# Tuning a nanobody against a DUF2188 protein

The target was a DUF2188 domain-containing protein from Desulfovibrionaceae, and the sequence used may represent just one domain of it.

Target sequence: MAESVTESYKGQTIKLTPKDEKCSNWALTLLDSEGNEWQHVPMAGDTKEAALERGRQMIDHEEARTK

Starting nanobody (126 residues): QVQLQESGGGLVMTGGSLRLSCAVSGRTLSLDSMAWFRQAPGKEREFVSGMNLSGDKTYSADSVKDRFTISRDKTKNTVYLQMNSLKPEDTAVYYCAADDFPLGILSTTENWYDYWGQGTQVTVSS

The target's site comprised a strand (W38 to V41), the adjoining loop (P42 and M43) and a helical face running from R54 to T66. The nanobody met it mainly through CDR3, with CDR2 alongside. Numbering is sequential along each chain rather than following an antibody scheme.

All structures and binding effects here were computed, so however plausible, they remain unmeasured predictions. Each step made swaps in the nanobody and was compared with the current lead, initially the starting design.

## Step 1: S107R

S107, in CDR3, hydrogen-bonded to the target's Q39 and the backbone of H40. Arginine here was expected to hurt badly. No reliable binding pose emerged, perhaps because a long, charged side chain could not fit where serine lay against the strand.

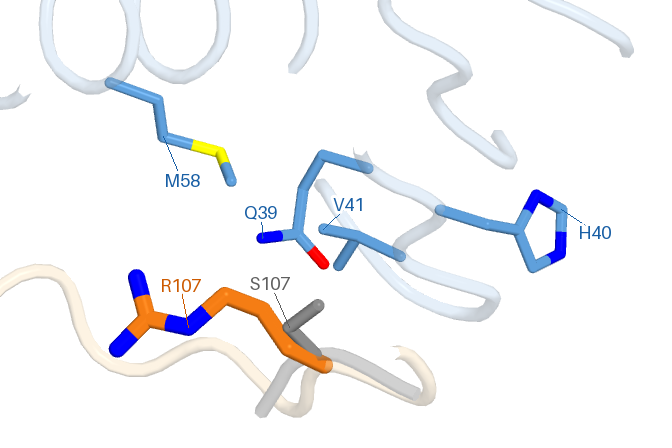
S107R near target Q39, H40, V41 and M58, with the old side chain gray, the new one orange and target residues blue. Throughout, dashed lines are the polar contacts of just the one model drawn; the text follows the consensus of the predictions, so the two can differ.

## Step 2: S107N and T109V

This step paired another S107 swap with one at T109, which rested against target W38 and Q39 and hydrogen-bonded to the H40 backbone. Together they were expected to hurt.

N107 kept the bond to Q39 and touched V41, V109 lay against Q39 and H40, and the nanobody's L103 reached target M58. Neither new residue bonded to the H40 backbone, a plausible cost that could not be divided between them.

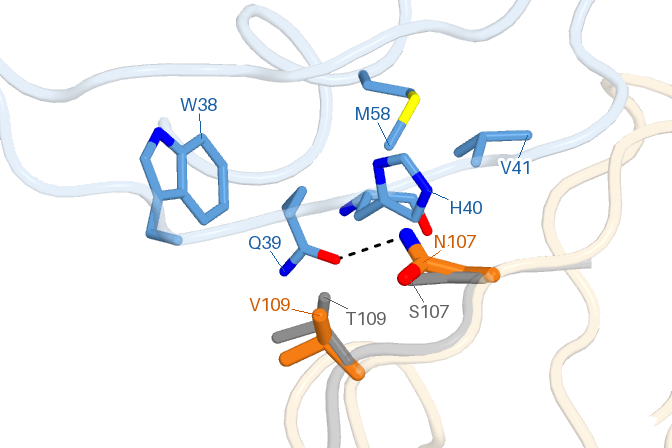
S107N and T109V beside target W38, Q39, H40, V41 and M58.

## Step 3: S107G

Glycine removed the side chain through which S107 could bond to the target strand. The expected harm was large, and the complex could not be modelled with confidence. Smallness alone apparently did not suffice: serine's hydroxyl probably mattered too.

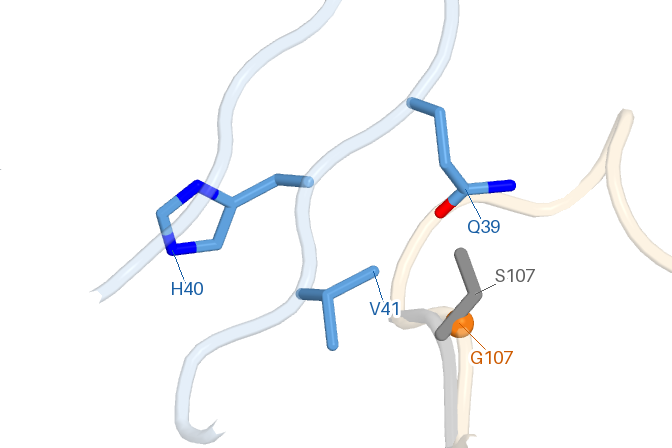
S107G beside target Q39, H40 and V41.

## Step 4: F101S

F101, in CDR3, leaned on H61 of the target helix. Swapping it for serine was expected to make little difference. S101 still touched H61, and the nanobody's L103 now did too, suggesting that the aromatic ring was dispensable. The current lead stayed.

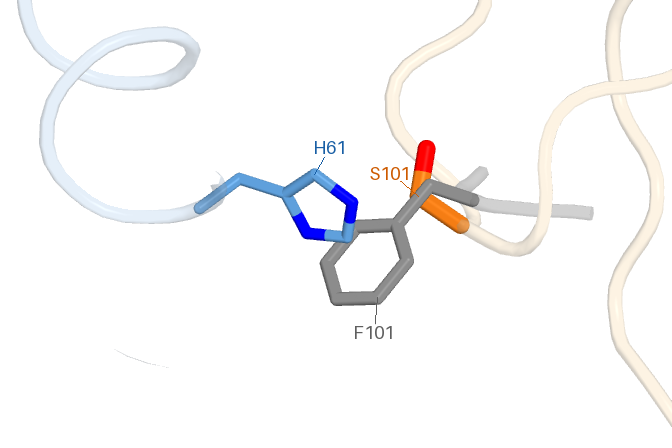
F101S beside target H61.

## Step 5: S107T and N111Q

Each swap added a carbon, one at the strand-binding S107 and one at N111, whose backbone hydrogen-bonded to target R65. The pair was expected to hurt, and gave no dependable pose. Threonine's extra methyl may have crowded the strand, although N111Q could also have been responsible.

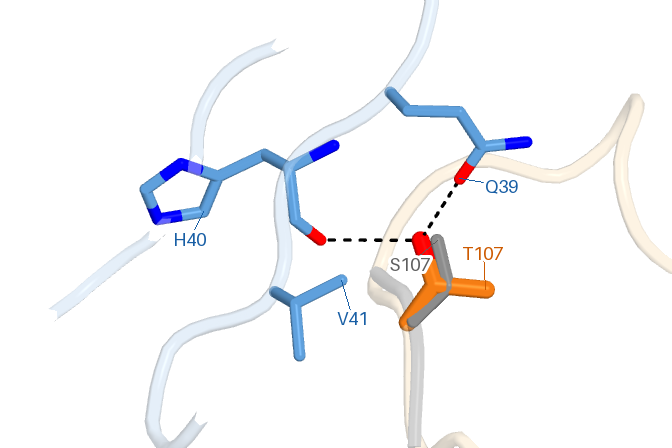
S107T beside target Q39, H40 and V41.

## Step 6: S107L and E110P

Leucine replaced S107 and its bonds to target Q39 and H40, while proline replaced E110, which had no lasting target contact. This was expected to hurt severely, with the nanobody's placement left uncertain. Leucine's bulk and missing hydroxyl offered a likely explanation, but the swaps were not separated.

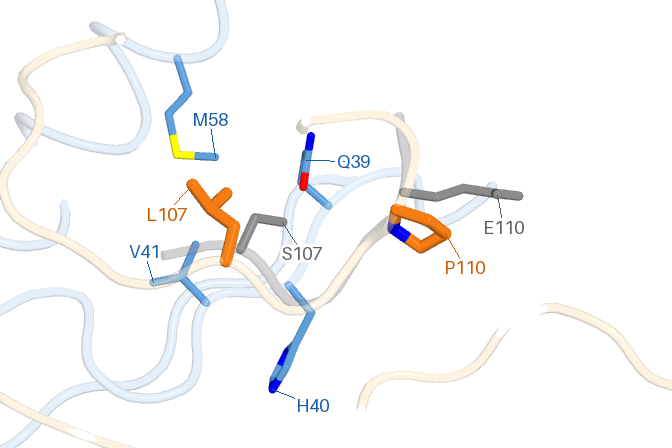
S107L and E110P with target Q39, H40, V41 and M58.

## Step 7: N52T

N52, in CDR2, made no persistent contact with the target. Threonine was expected to help, and this variant became the current lead. T52 made no such contact either, so the interface did not explain the gain. An effect on the nanobody's own loop shape was one possibility.

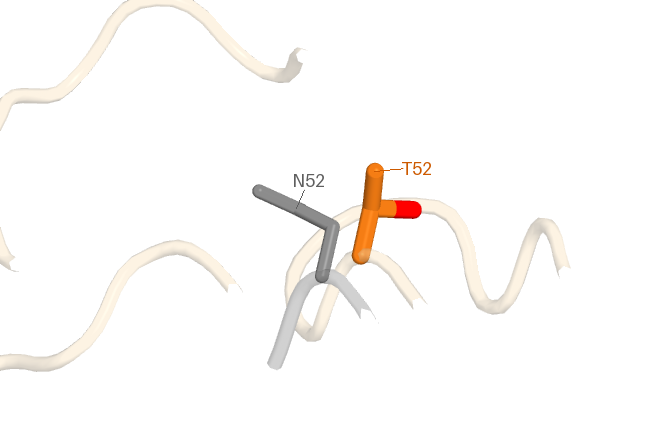
N52T, with no target residue near enough to draw.

## Step 8: T108S and T109V

T108 hydrogen-bonded to the target's H40 backbone, including a backbone-to-backbone link, and rested on P42. T109 touched Q39 and also bonded to the H40 backbone. Changing both was expected to hurt.

S108 preserved its predecessor's contacts, whereas V109 touched Q39 and H40 without the hydrogen bond. Valine resembles threonine in shape but lacks its hydroxyl. That loss echoed step 2, though T109V was never tried alone.

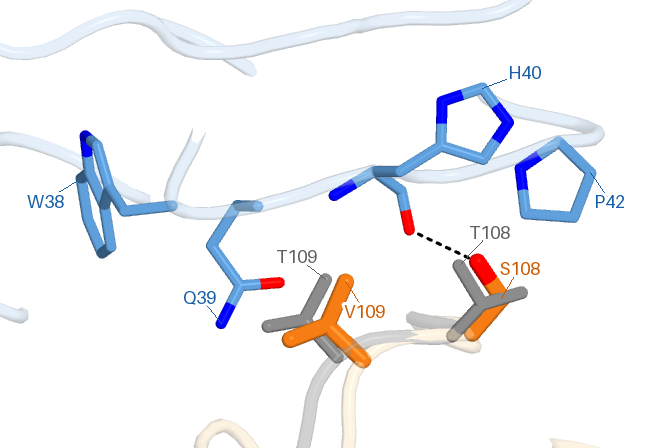
T108S and T109V along target W38, Q39, H40 and P42.

## Step 9: F101Y

This swap added a hydroxyl to the ring that met target H61. It was expected to hurt. Y101 still lay against H61, so the contacts offered no explanation.

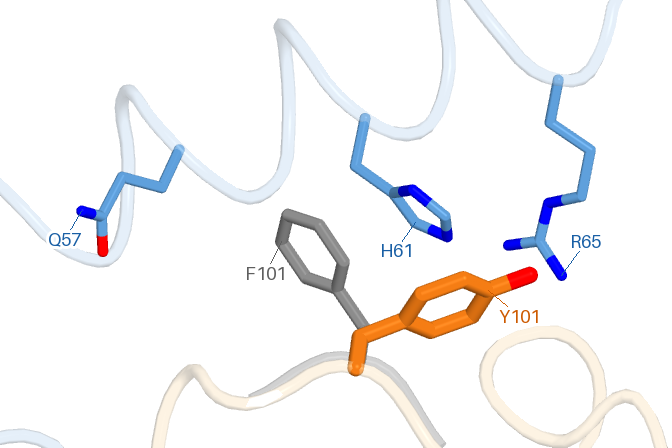
F101Y near target Q57, H61 and R65.

## Step 10: L106P

L106, in CDR3, only grazed target H40, V41 and P42. Proline was expected to hurt greatly, and no convincing pose remained. Because proline restricts the backbone and lacks an amide hydrogen, it may have distorted the stretch presenting S107 to T109.

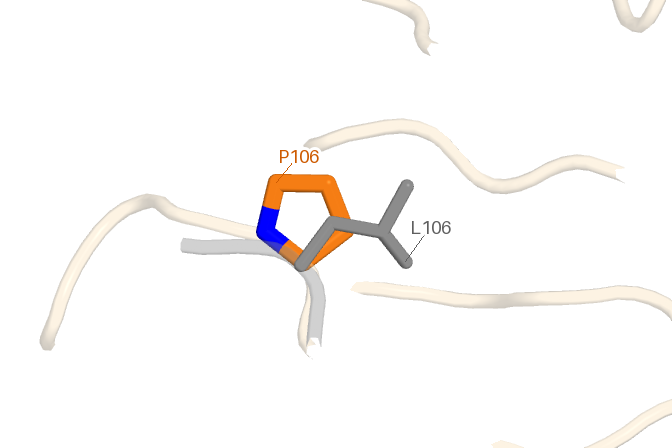
L106P, with no target residue near enough to draw.

## Step 11: L103G and S107K

L103 nestled against target Q57 and M58, its backbone bonding to R54. It became glycine, while the strand-binding S107 became lysine. Heavy harm was expected, and the binding pose was unresolved. Lysine could have repeated arginine's poor fit, while glycine removed packing against the helix, so either might have contributed.

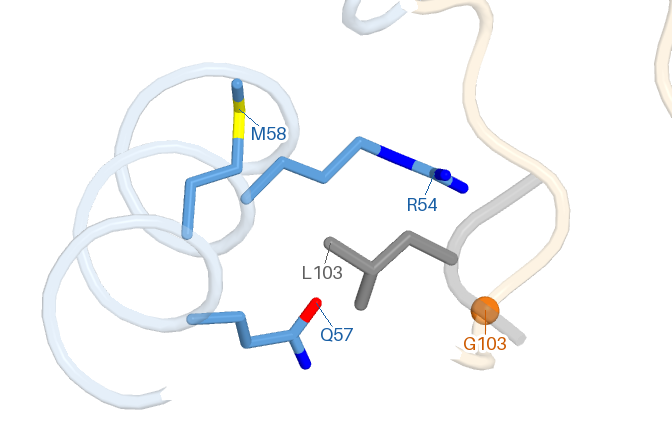
L103G beside target R54, Q57 and M58.

## Step 12: G104D and L106I

G104 brushed target R54, and L106 skimmed H40 to P42. Their joint replacement was expected to help, and both swaps entered the current lead.

D104 remained only lightly in touch with R54, while I106 extended its faint contacts to M43. Aspartate's negative charge might have complemented the arginine, although no salt bridge appeared, or branched isoleucine might have steadied the loop. Neither swap could be credited alone.

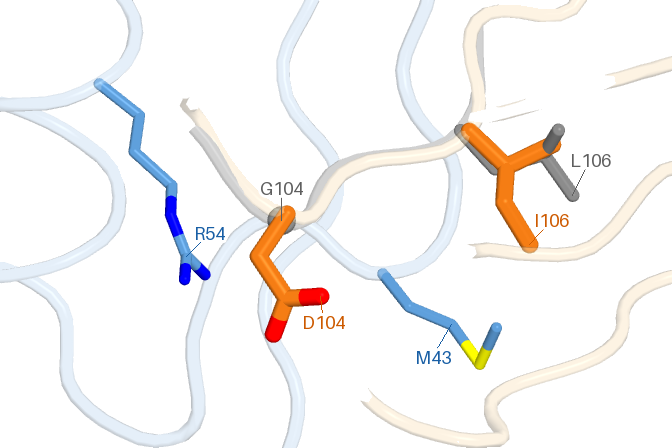
G104D and L106I near target M43 and R54.

## Step 13: L103Y and N111M

In the current lead, L103 touched target Q57 and bonded through its backbone to R54. N111 bonded to Q39 and, through its backbone, to R65. These swaps were expected to hurt considerably.

Y103 lay against R54 and Q57, while M111 scarcely reached W38 and Q39. Elsewhere, the nanobody's F101 gained contact with target M58, and its K57 no longer sat near the similarly charged R54. Losing the hydrogen bonds at both swapped positions probably outweighed those changes.

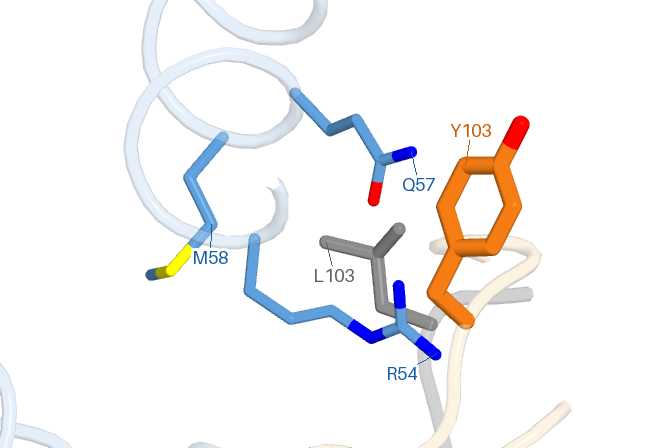
L103Y beside target R54, Q57 and M58.

## Step 14: S107Y

Tyrosine put a phenol in place of the small side chain at the target's Q39 and H40. It was expected to hurt sharply, and yielded no trustworthy pose. A hydroxyl apparently needed to sit on a compact side chain here.

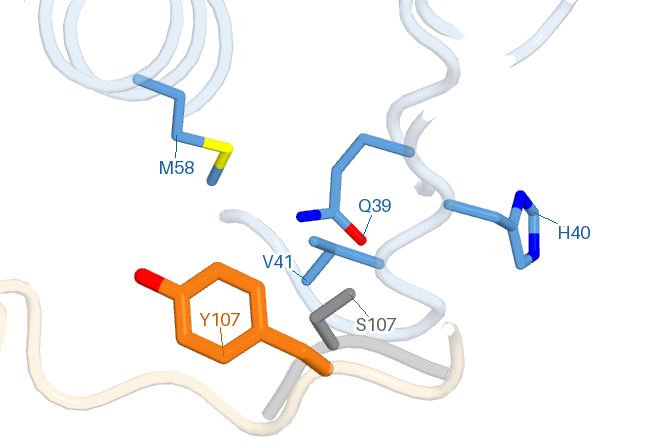
S107Y beside target Q39, H40, V41 and M58.

## Step 15: F101Y

F101, still against target H61, was again swapped for tyrosine, now with D104 and I106 present. The expected effect was about neutral, so the swap was not kept. Y101 retained the H61 contact, and nothing in the contacts explained the difference from step 9.

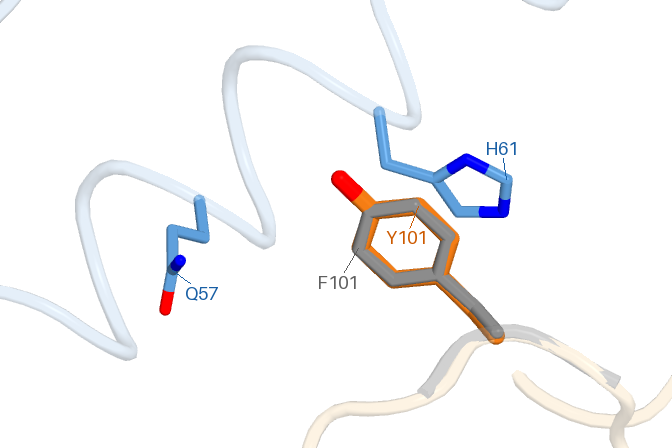
F101Y near target Q57 and H61.

## Step 16: E110P and N111Y

E110 had no sustained target contact, while N111 bonded to target Q39 and R65. Swapping both was expected to help, producing a new current lead.

P110 stayed clear of the target. Y111 gave up asparagine's bonds but settled against W38 and E62, hydrogen-bonding to E62. Tyrosine plausibly supplied both packing and a polar anchor that methionine had lacked, while proline may have stiffened the loop. Their contributions were not isolated.

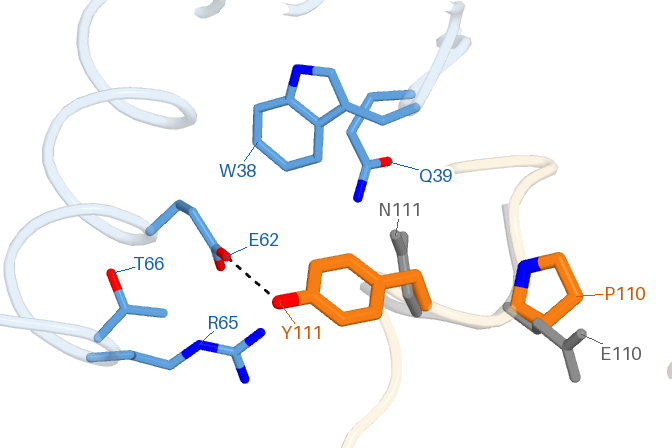
E110P and N111Y near target W38, Q39, E62, R65 and T66.

## The final design

The best design carried N52T, G104D, L106I, E110P and N111Y. It was predicted to bind far better than the start, with moderate confidence in its modelled interface.

Final sequence: QVQLQESGGGLVMTGGSLRLSCAVSGRTLSLDSMAWFRQAPGKEREFVSGMTLSGDKTYSADSVKDRFTISRDKTKNTVYLQMNSLKPEDTAVYYCAADDFPLDIISTTPYWYDYWGQGTQVTVSS

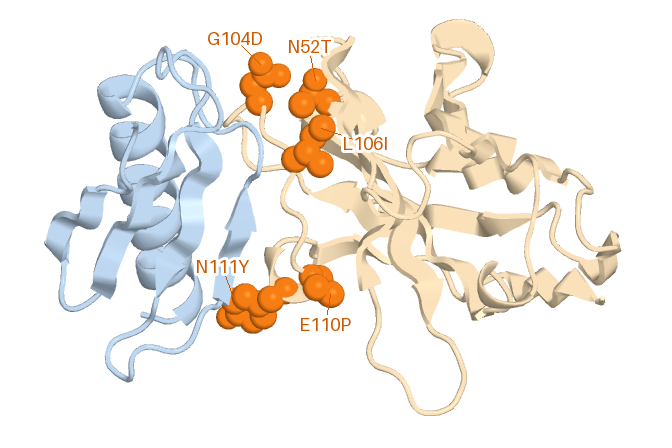
The final complex, with the target pale blue, the nanobody pale orange and changed side chains as orange spheres.

## What this target wants

The predictions favored small hydroxyl-bearing residues against the target strand: the nanobody's S107, T108 and T109, all bonding to the H40 backbone. Every variant that replaced S107 fared worse.

Against the helix, the models retained hydrophobic L103, I105 and W112 around target M58, and acidic D114 in a salt bridge with R65. CDR2's Y59 covered target P42 and M43. Of these nanobody positions, only 103 was varied, and never alone.

The predictions also favored tyrosine at nanobody position 111, reaching target W38 and E62, together with P110. T52 and the D104–I106 pair were expected to help despite little direct contact, while position 101 tolerated serine and gained nothing from tyrosine. They argued against bulk or glycine at 107, proline at 106, and combinations that sacrificed hydrogen bonds to the target's H40 backbone.